Interviewer: The target is a bacterial PhnB-like domain-containing protein, possibly just one domain of it. Its sequence is: MSLSTTTHLNFPGTAREALTYYQSVFGGDVQITTYGELGMPPEAPDAGKVVFARLESDNGFRVMAYDIPGRDEPFTGTAGRQNGMTTTDQPFFLSVRAESLDEATEYWDRLSDGATIVEPLAASAWSAGFGMLTDRFGVTWSIDVATS

The starting design is a 69-residue minibinder: GLSIEERIVIVRDFLKEARKQYDKLKKELKEAKKEGDKERAERVKAQMKRIFAIIAFLIYIMRQLLIMQ

Predicted structure:
């Protein structure tokens, strides 16, 4: 394996809160560096914001993030349902695969606090489990159950 | 070629020195304002803006190094 990819999330000053939250959902080690820790003067508006963060867990979950300098407006994310179909103006979602519906439900219940439900997590004739939500930070997730 | 870790140390040292100069100018600005020395205050403000730009650039470089680490 010579290639890897890591999602890099952009936040408006909420990166610490977001990655701490994702750590509580998926586990792992979070590393956070602020603009001030690198030398930005403390009176600068962005000094307390995150210049770089990484969350990495043994189960394979990993993201990077930072706070965009000067941005305070939240990202709202745009995904929904129309006539039984998922609609979005975003070119991506984050997808998490669990080994069982019980495990998927644990992730889902934790991620859904303050979220907008796009598709409720459920088993069906076509899937052992699938759900989709936009979390309170504007990041859209799908959670599905692996097939054996 | 320098390793990513060696580059981080070098950039961090530059950031420490730049921040030290910024803090020195901040103290000088406070003194100029207290004395009512408008001309000195404006010169020090301009110097502070230049040093802040250097700090911001070095932080940008450091972020790239942290991503690569």
């Amino acid at each position: 394996m010579s290639l890897s990819t890591t999602t890099h999330l952009n936040f408006p000053g909420t990166a610490r809160e977001a990655l701490t939250y994702y750590q509580s959902v998926f586990g792992g080690d979070v590393q956070i560096t602020t603009y001030g820790e690198l030398g930005m003067p403390p009176e600068a508006p962005d000094a307390g914001k995150v210049v770089f963060a990484r969350l990495e867990s043994d189960n394979g979950f990993r993201v990077m993030a930072y706070d965009i300098p000067g941005r305070d407006e939240p990202f709202t994310g745009t995904a929904g349902r129309q006539n039984g179909m998922t609609t979005t103006d975003q070119p991506f979602f984050l997808s998490v695969r669990a080994e069982s519906l019980d495990e998927a439900t644990e992730y889902w219940d934790r991620l859904s606090d303050g979220a907008t439900i796009v598709e409720p997590l459920a088993a069906s004739a076509w899937s052992a489990g699938f759900g989709m939500l936009t979390d309170r930070f504007g990041v859209t997730w799908s959670i599905d159950v692996a097939t054996s | 070629g320098l390793s990513i870790e060696e580059r981080i140390v070098i950039v961090r040292d530059f950031l420490k020195e730049a921040r030290k100069q910024y803090d020195k100018l901040k103290k000088e600005l406070k003194e100029a304002k207290k004395e009512g020395d408008k001309e000195r205050a404006e010169r020090v403000k301009a110097q502070m803006k230049r040093i802040f730009a250097i700090i911001a650039f070095l932080i940008y470089i450091m972020r790239q190094l942290l991503i690569m680490q």

What is the site like?

Designer: The target's strands supply H8, T33, V51, F52, R54, M64 and Y66. Beside them lie helical Y35 and L38, a loop from G39 to A44, and P69 in another loop. The binder meets this largely hydrophobic surface with two helices. All structures and outcomes here are computed predictions, not laboratory measurements.

Interviewer: The first variant changes the binder with K16→R in helix 1 and R63→K in helix 2. What happens?

Designer: It ranks far worse. Position 16 has no stable contact either way. R63 hydrogen-bonds to target H8 and the V51 backbone and lies against V51 and Y66. Lysine instead bonds to target T33 and leans on L38 and F52, while other contacts shift. Arginine's broad, multi-donor tip may fit better here.

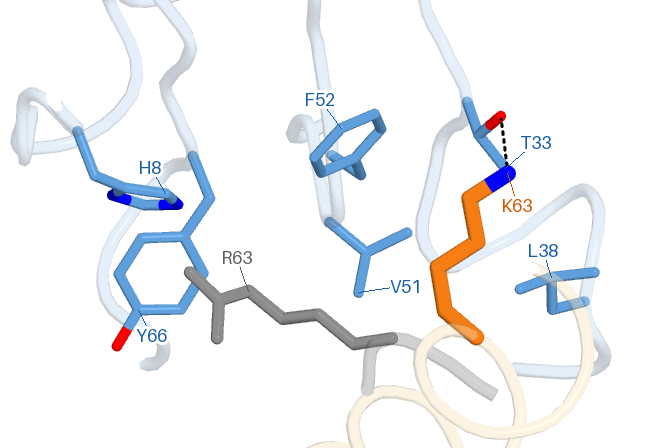
R63→K beside H8, T33, L38, V51, F52 and Y66, with the old side chain gray, the new one orange and target residues blue. Dashes in these pictures mark polar contacts in a single prediction; the text counts only contacts that most of the models share.

Interviewer: What about Y22→W in helix 1, with R63→H?

Designer: Predicted affinity falls. Tryptophan keeps tyrosine's contact with target P41 and its hydrogen bond to E43. Histidine still bonds to target H8 but loses the V51 backbone, perhaps for lack of reach.

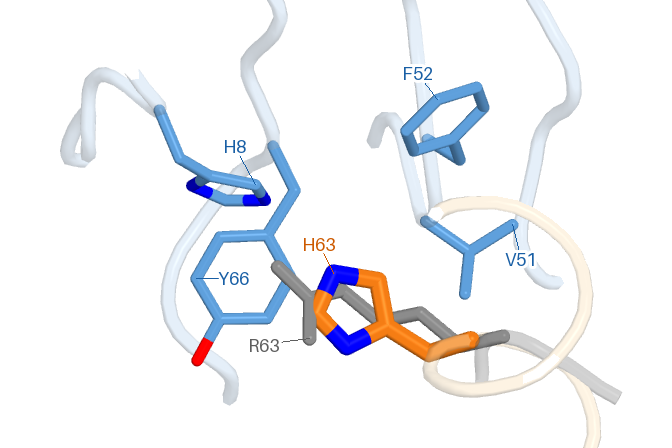
R63→H near target H8, V51, F52 and Y66.

Interviewer: And R12→Y in helix 1, with M62→G in helix 2?

Designer: That is predicted to impair binding greatly. Position 12 only grazes the target, at L38 before and E37 after. Glycine gives up methionine's packing against target L38 and may loosen the helix. Binder R19 also loses its hydrogen bond to the target's G39 backbone.

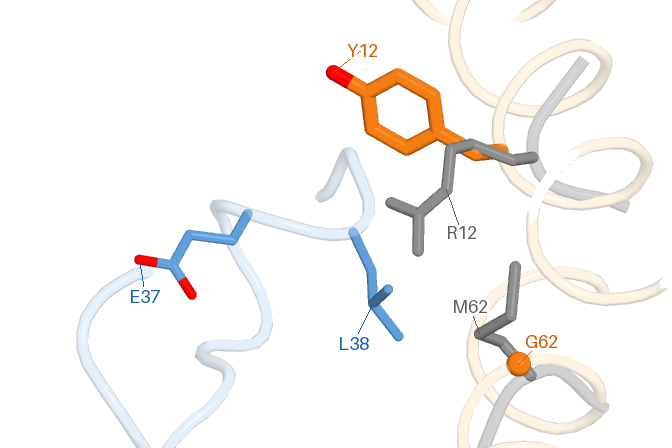
M62→G and R12→Y with target E37 and L38.

Interviewer: Next, K27→A in helix 1 and Y60→F in helix 2?

Designer: This variant ranks better and becomes the baseline. Position 27 stays off the interface. Y60 has no lasting contact, whereas phenylalanine settles against target Y35 and P69. Shedding the hydroxyl plausibly suits that nonpolar spot, though neither replacement is tested alone.

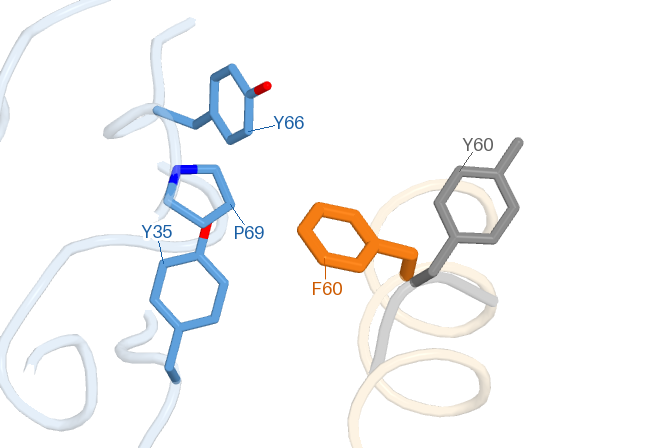
Y60→F with target Y35, Y66 and P69.

Interviewer: What does I8→L in helix 1 do alongside R63→K?

Designer: Predicted affinity drops sharply. Neither residue at 8 holds on to the target. Lysine stays against target V51 and Y66 but lacks arginine's hydrogen bonds, and binder Y22 loses its bond to target E43.

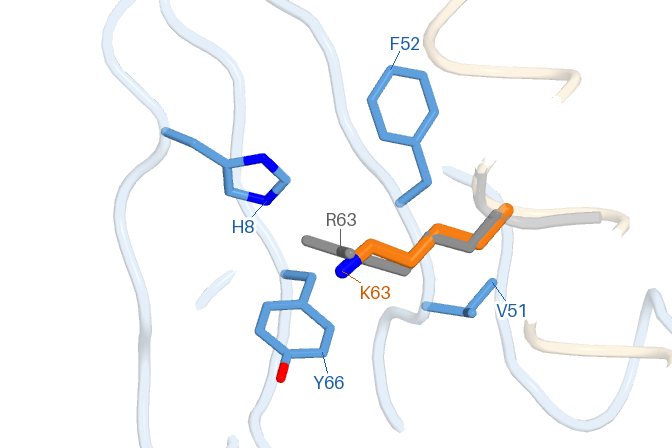
R63→K among target H8, V51, F52 and Y66.

Interviewer: How about A56→V and I61→K, both in helix 2?

Designer: They are predicted to improve binding, so both join the baseline. Valine brushes target M40, which alanine does not, and position 61 remains without a steady partner. Binder F60 now also reaches target Y66. The helix may seat more snugly, but these small changes explain the gain only partly.

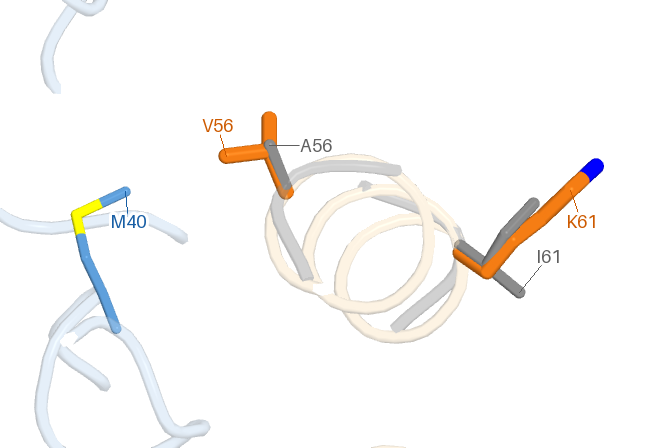
A56→V and I61→K with target M40.

Interviewer: And Y22→M with I55→V in helix 2?

Designer: The pair ranks far worse. Methionine still covers target P41 but has no hydroxyl to bond with E43, and binder R19 lets go of the target's G39 backbone. Position 55 skims target G39 and M40 either way, so a weaker polar hold on the loop is the likelier cause.

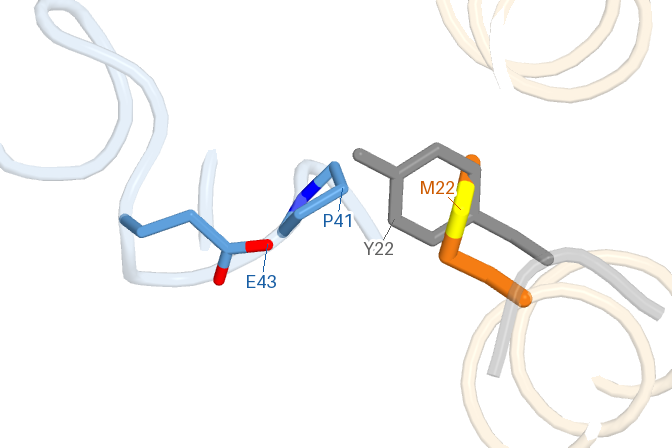
Y22→M beside target P41 and E43.

Interviewer: What follows from M62→K and R63→F?

Designer: A steep fall in predicted affinity. The binder cannot be placed reliably, so the new contacts are unknown. In the baseline, M62 rests on target L38, and R63 bonds to the V51 backbone, though no longer to H8. A charge beside leucine and a ring unable to make that bond could both hurt.

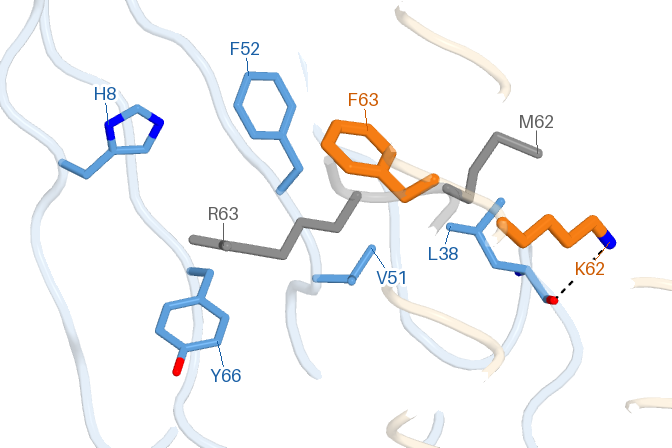
R63→F and M62→K with target H8, L38, V51, F52 and Y66.

Interviewer: What about V56→F and M62→Y?

Designer: The ranking is about unchanged, and the baseline stays. Phenylalanine lies against target M40 and P69, tyrosine takes over methionine's contact with L38, and binder I59 reaches target V51. There seems to be room for rings, but the added contact brings no net gain.

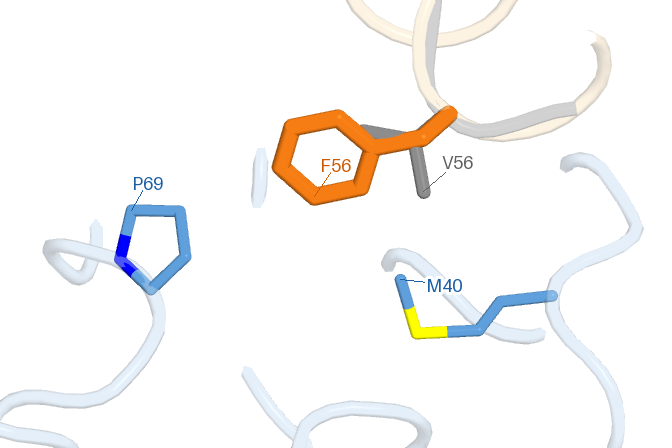
V56→F with target M40 and P69.

Interviewer: And R63→K with L66→M in helix 2?

Designer: Predicted affinity holds roughly level, so neither is kept. Like leucine, methionine covers target T33 and F52, and its backbone bonds to R54. Lysine retains the packing on target V51 and Y66 without the hydrogen bond. That bond is therefore not always essential, and the contacts don't explain why this lysine variant escapes the earlier losses.

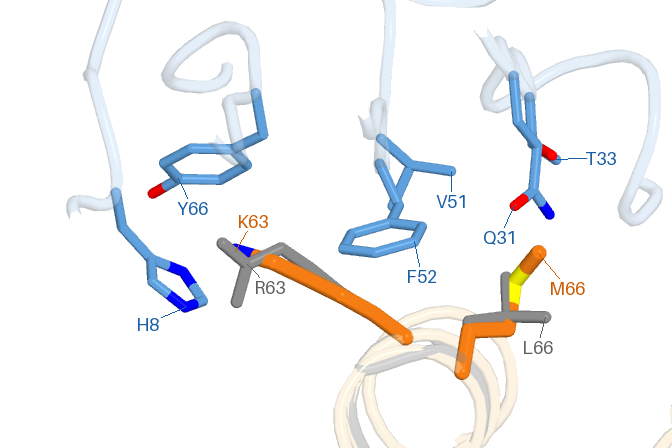
L66→M and R63→K with target H8, Q31, T33, V51, F52 and Y66.

Interviewer: How does I59→L in helix 2 fare with R63→A?

Designer: It ranks far worse, and its position on the target is uncertain. Baseline I59 nestles among target Y35, L38 and M40. Leucine branches differently, while alanine removes nearly all of the side chain at 63, so both could undermine the fit.

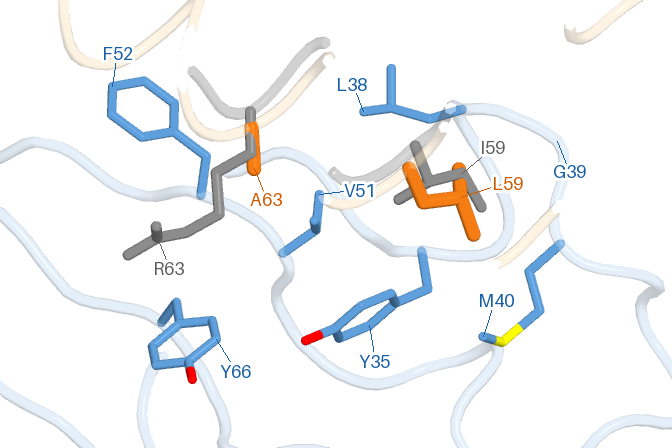
I59→L and R63→A with target Y35, L38, G39, M40, V51, F52 and Y66.

Interviewer: What of L15→F in helix 1 with F60→E?

Designer: These are predicted to impair binding severely, and no dependable arrangement emerges. Baseline L15 touches target L38, where a ring might crowd. Glutamate would bring a charge to the patch of target Y35, Y66 and P69 that F60 covers.

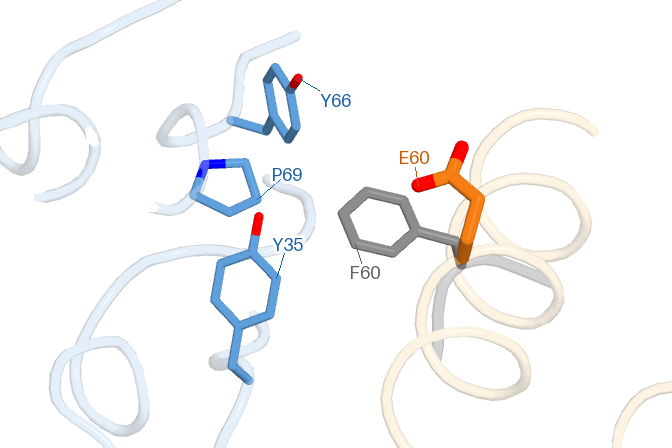
F60→E with target Y35, Y66 and P69.

Interviewer: And I59→L paired with R63→L?

Designer: Predicted affinity falls a long way. L59 keeps target L38 and M40 but loses Y35. L63 lies against target V51, F52 and Y66 with no hydrogen bond. Binder F60 also slips off target Y35 and Y66, and binder L66 off T33, suggesting that shape matters as well as hydrophobicity.

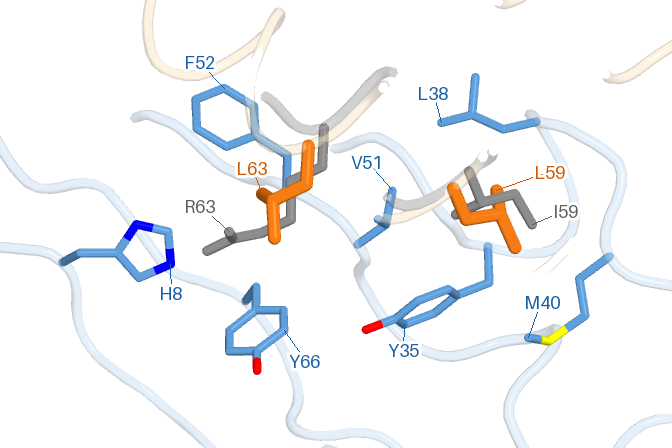
R63→L and I59→L with target H8, Y35, L38, M40, V51, F52 and Y66.

Interviewer: What about binder F52→R in helix 2, with R63→Y?

Designer: This ranks far worse, with no trustworthy model of the complex. The binder's F52 ordinarily sits on target M40, P41 and A44, a nonpolar stretch that probably suits arginine poorly. Tyrosine at 63 may be too rigid to follow arginine's path.

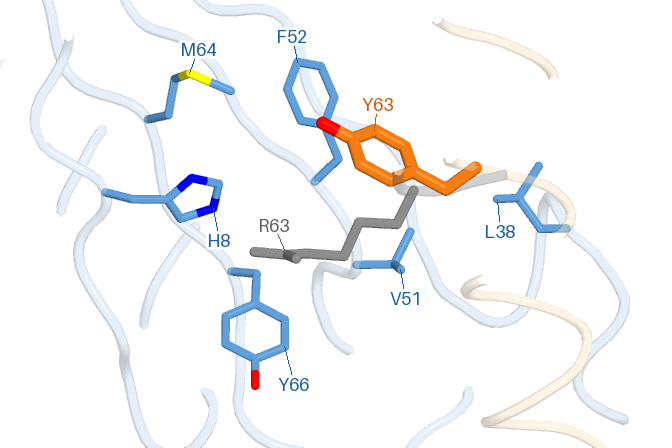
R63→Y with target H8, L38, V51, F52, M64 and Y66.

Interviewer: And L66→Q with Q69→E at the binder's tail?

Designer: The variant ranks worse. Polar glutamine keeps target F52 and the backbone bond to R54 but loses T33. Glutamate, like the glutamine before it, only skims target R54, forming no salt bridge. Binder I67 also loses its backbone bond to target R54, and binder L15 its contact with L38.

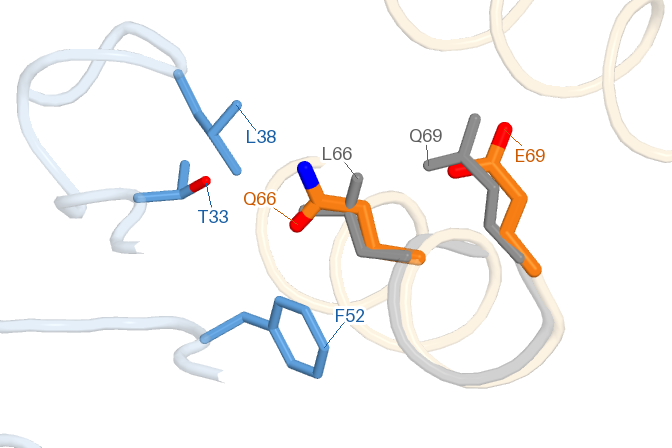
L66→Q and Q69→E with target T33, L38 and F52.

Interviewer: What happens with I55→Y and Q69→E?

Designer: Predicted affinity falls heavily, and the binding position is unresolved. Baseline I55 and Q69 make only glancing contacts. Tyrosine may be too bulky beside target G39 and M40, but that is a guess.

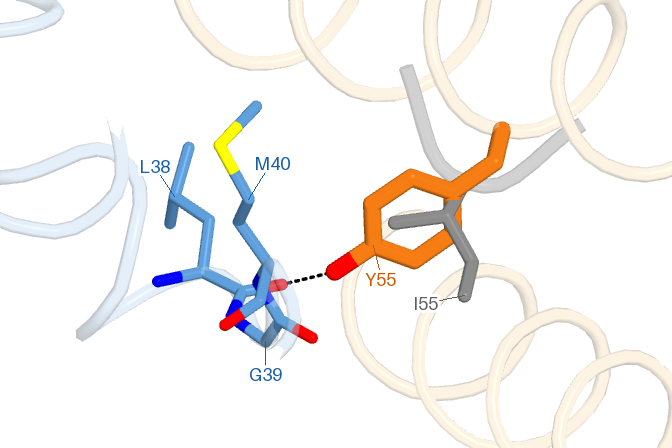
I55→Y near target L38, G39 and M40.

Interviewer: And L15→I with Y22→L?

Designer: They are predicted to impair binding. Position 15 moves from target L38 to G39, which binder R19 now leans on too. Leucine at 22 hardly reaches target P41 and cannot bond to E43, again suggesting the value of a ring with a hydrogen-bond donor.

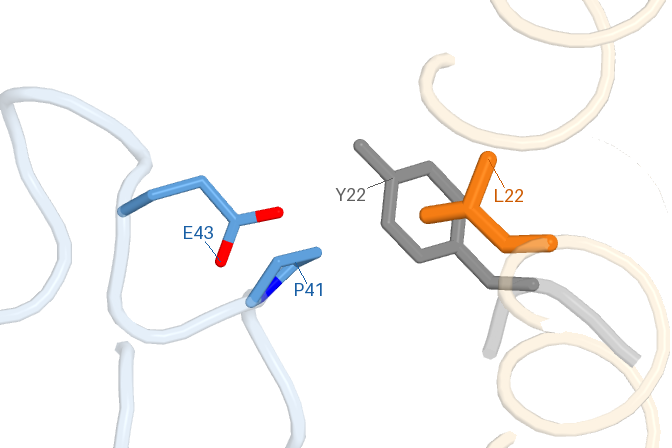
Y22→L beside target P41 and E43.

Interviewer: Which design is best overall?

Designer: The baseline carrying K27→A, Y60→F, A56→V and I61→K. It ranks better than the start and has a confidently predicted interface: GLSIEERIVIVRDFLKEARKQYDKLKAELKEAKKEGDKERAERVKAQMKRIFAIIVFLIFKMRQLLIMQ

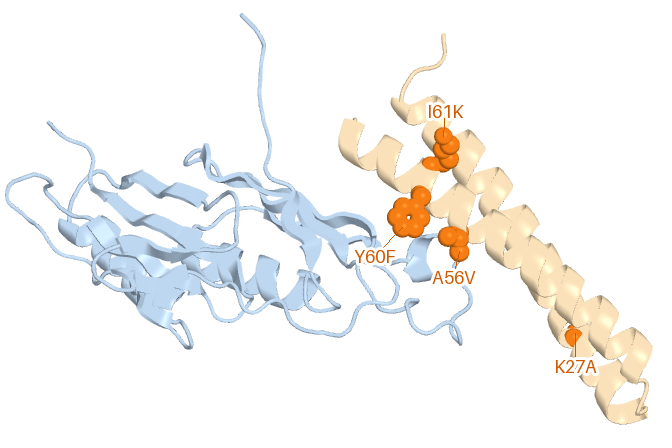
The final complex, with the target pale blue, the binder pale orange and side chains that differ from the start as orange spheres.

Interviewer: So what does this target want from a binder?

Designer: With replacements always paired, single positions are judged by inference. The predictions favor a nonpolar face on helix 2: phenylalanine at 52 on the target's M40–P41 loop, isoleucine at 59 among target Y35, L38 and M40, and phenylalanine at 60 against target Y35, Y66 and P69. Binder L15 and a sizeable side chain at 62 cover target L38, while leucine or methionine at 66 and isoleucine at 67 cover the strands. Valine at 56 with lysine at 61 is also favored.

Polar contacts complete the fit: binder R19 to the target's G39 backbone, Y22 and K26 to target E43, and R63 to the target's V51 backbone. Arginine is the safest choice at 63, with lysine tolerated only alongside M66. The predictions argue against charges at 52, 60 and 62, glycine at 62, leucine at 59, tyrosine at 55, glutamine at 66, and side chains at 22 or 63 that cannot donate a hydrogen bond.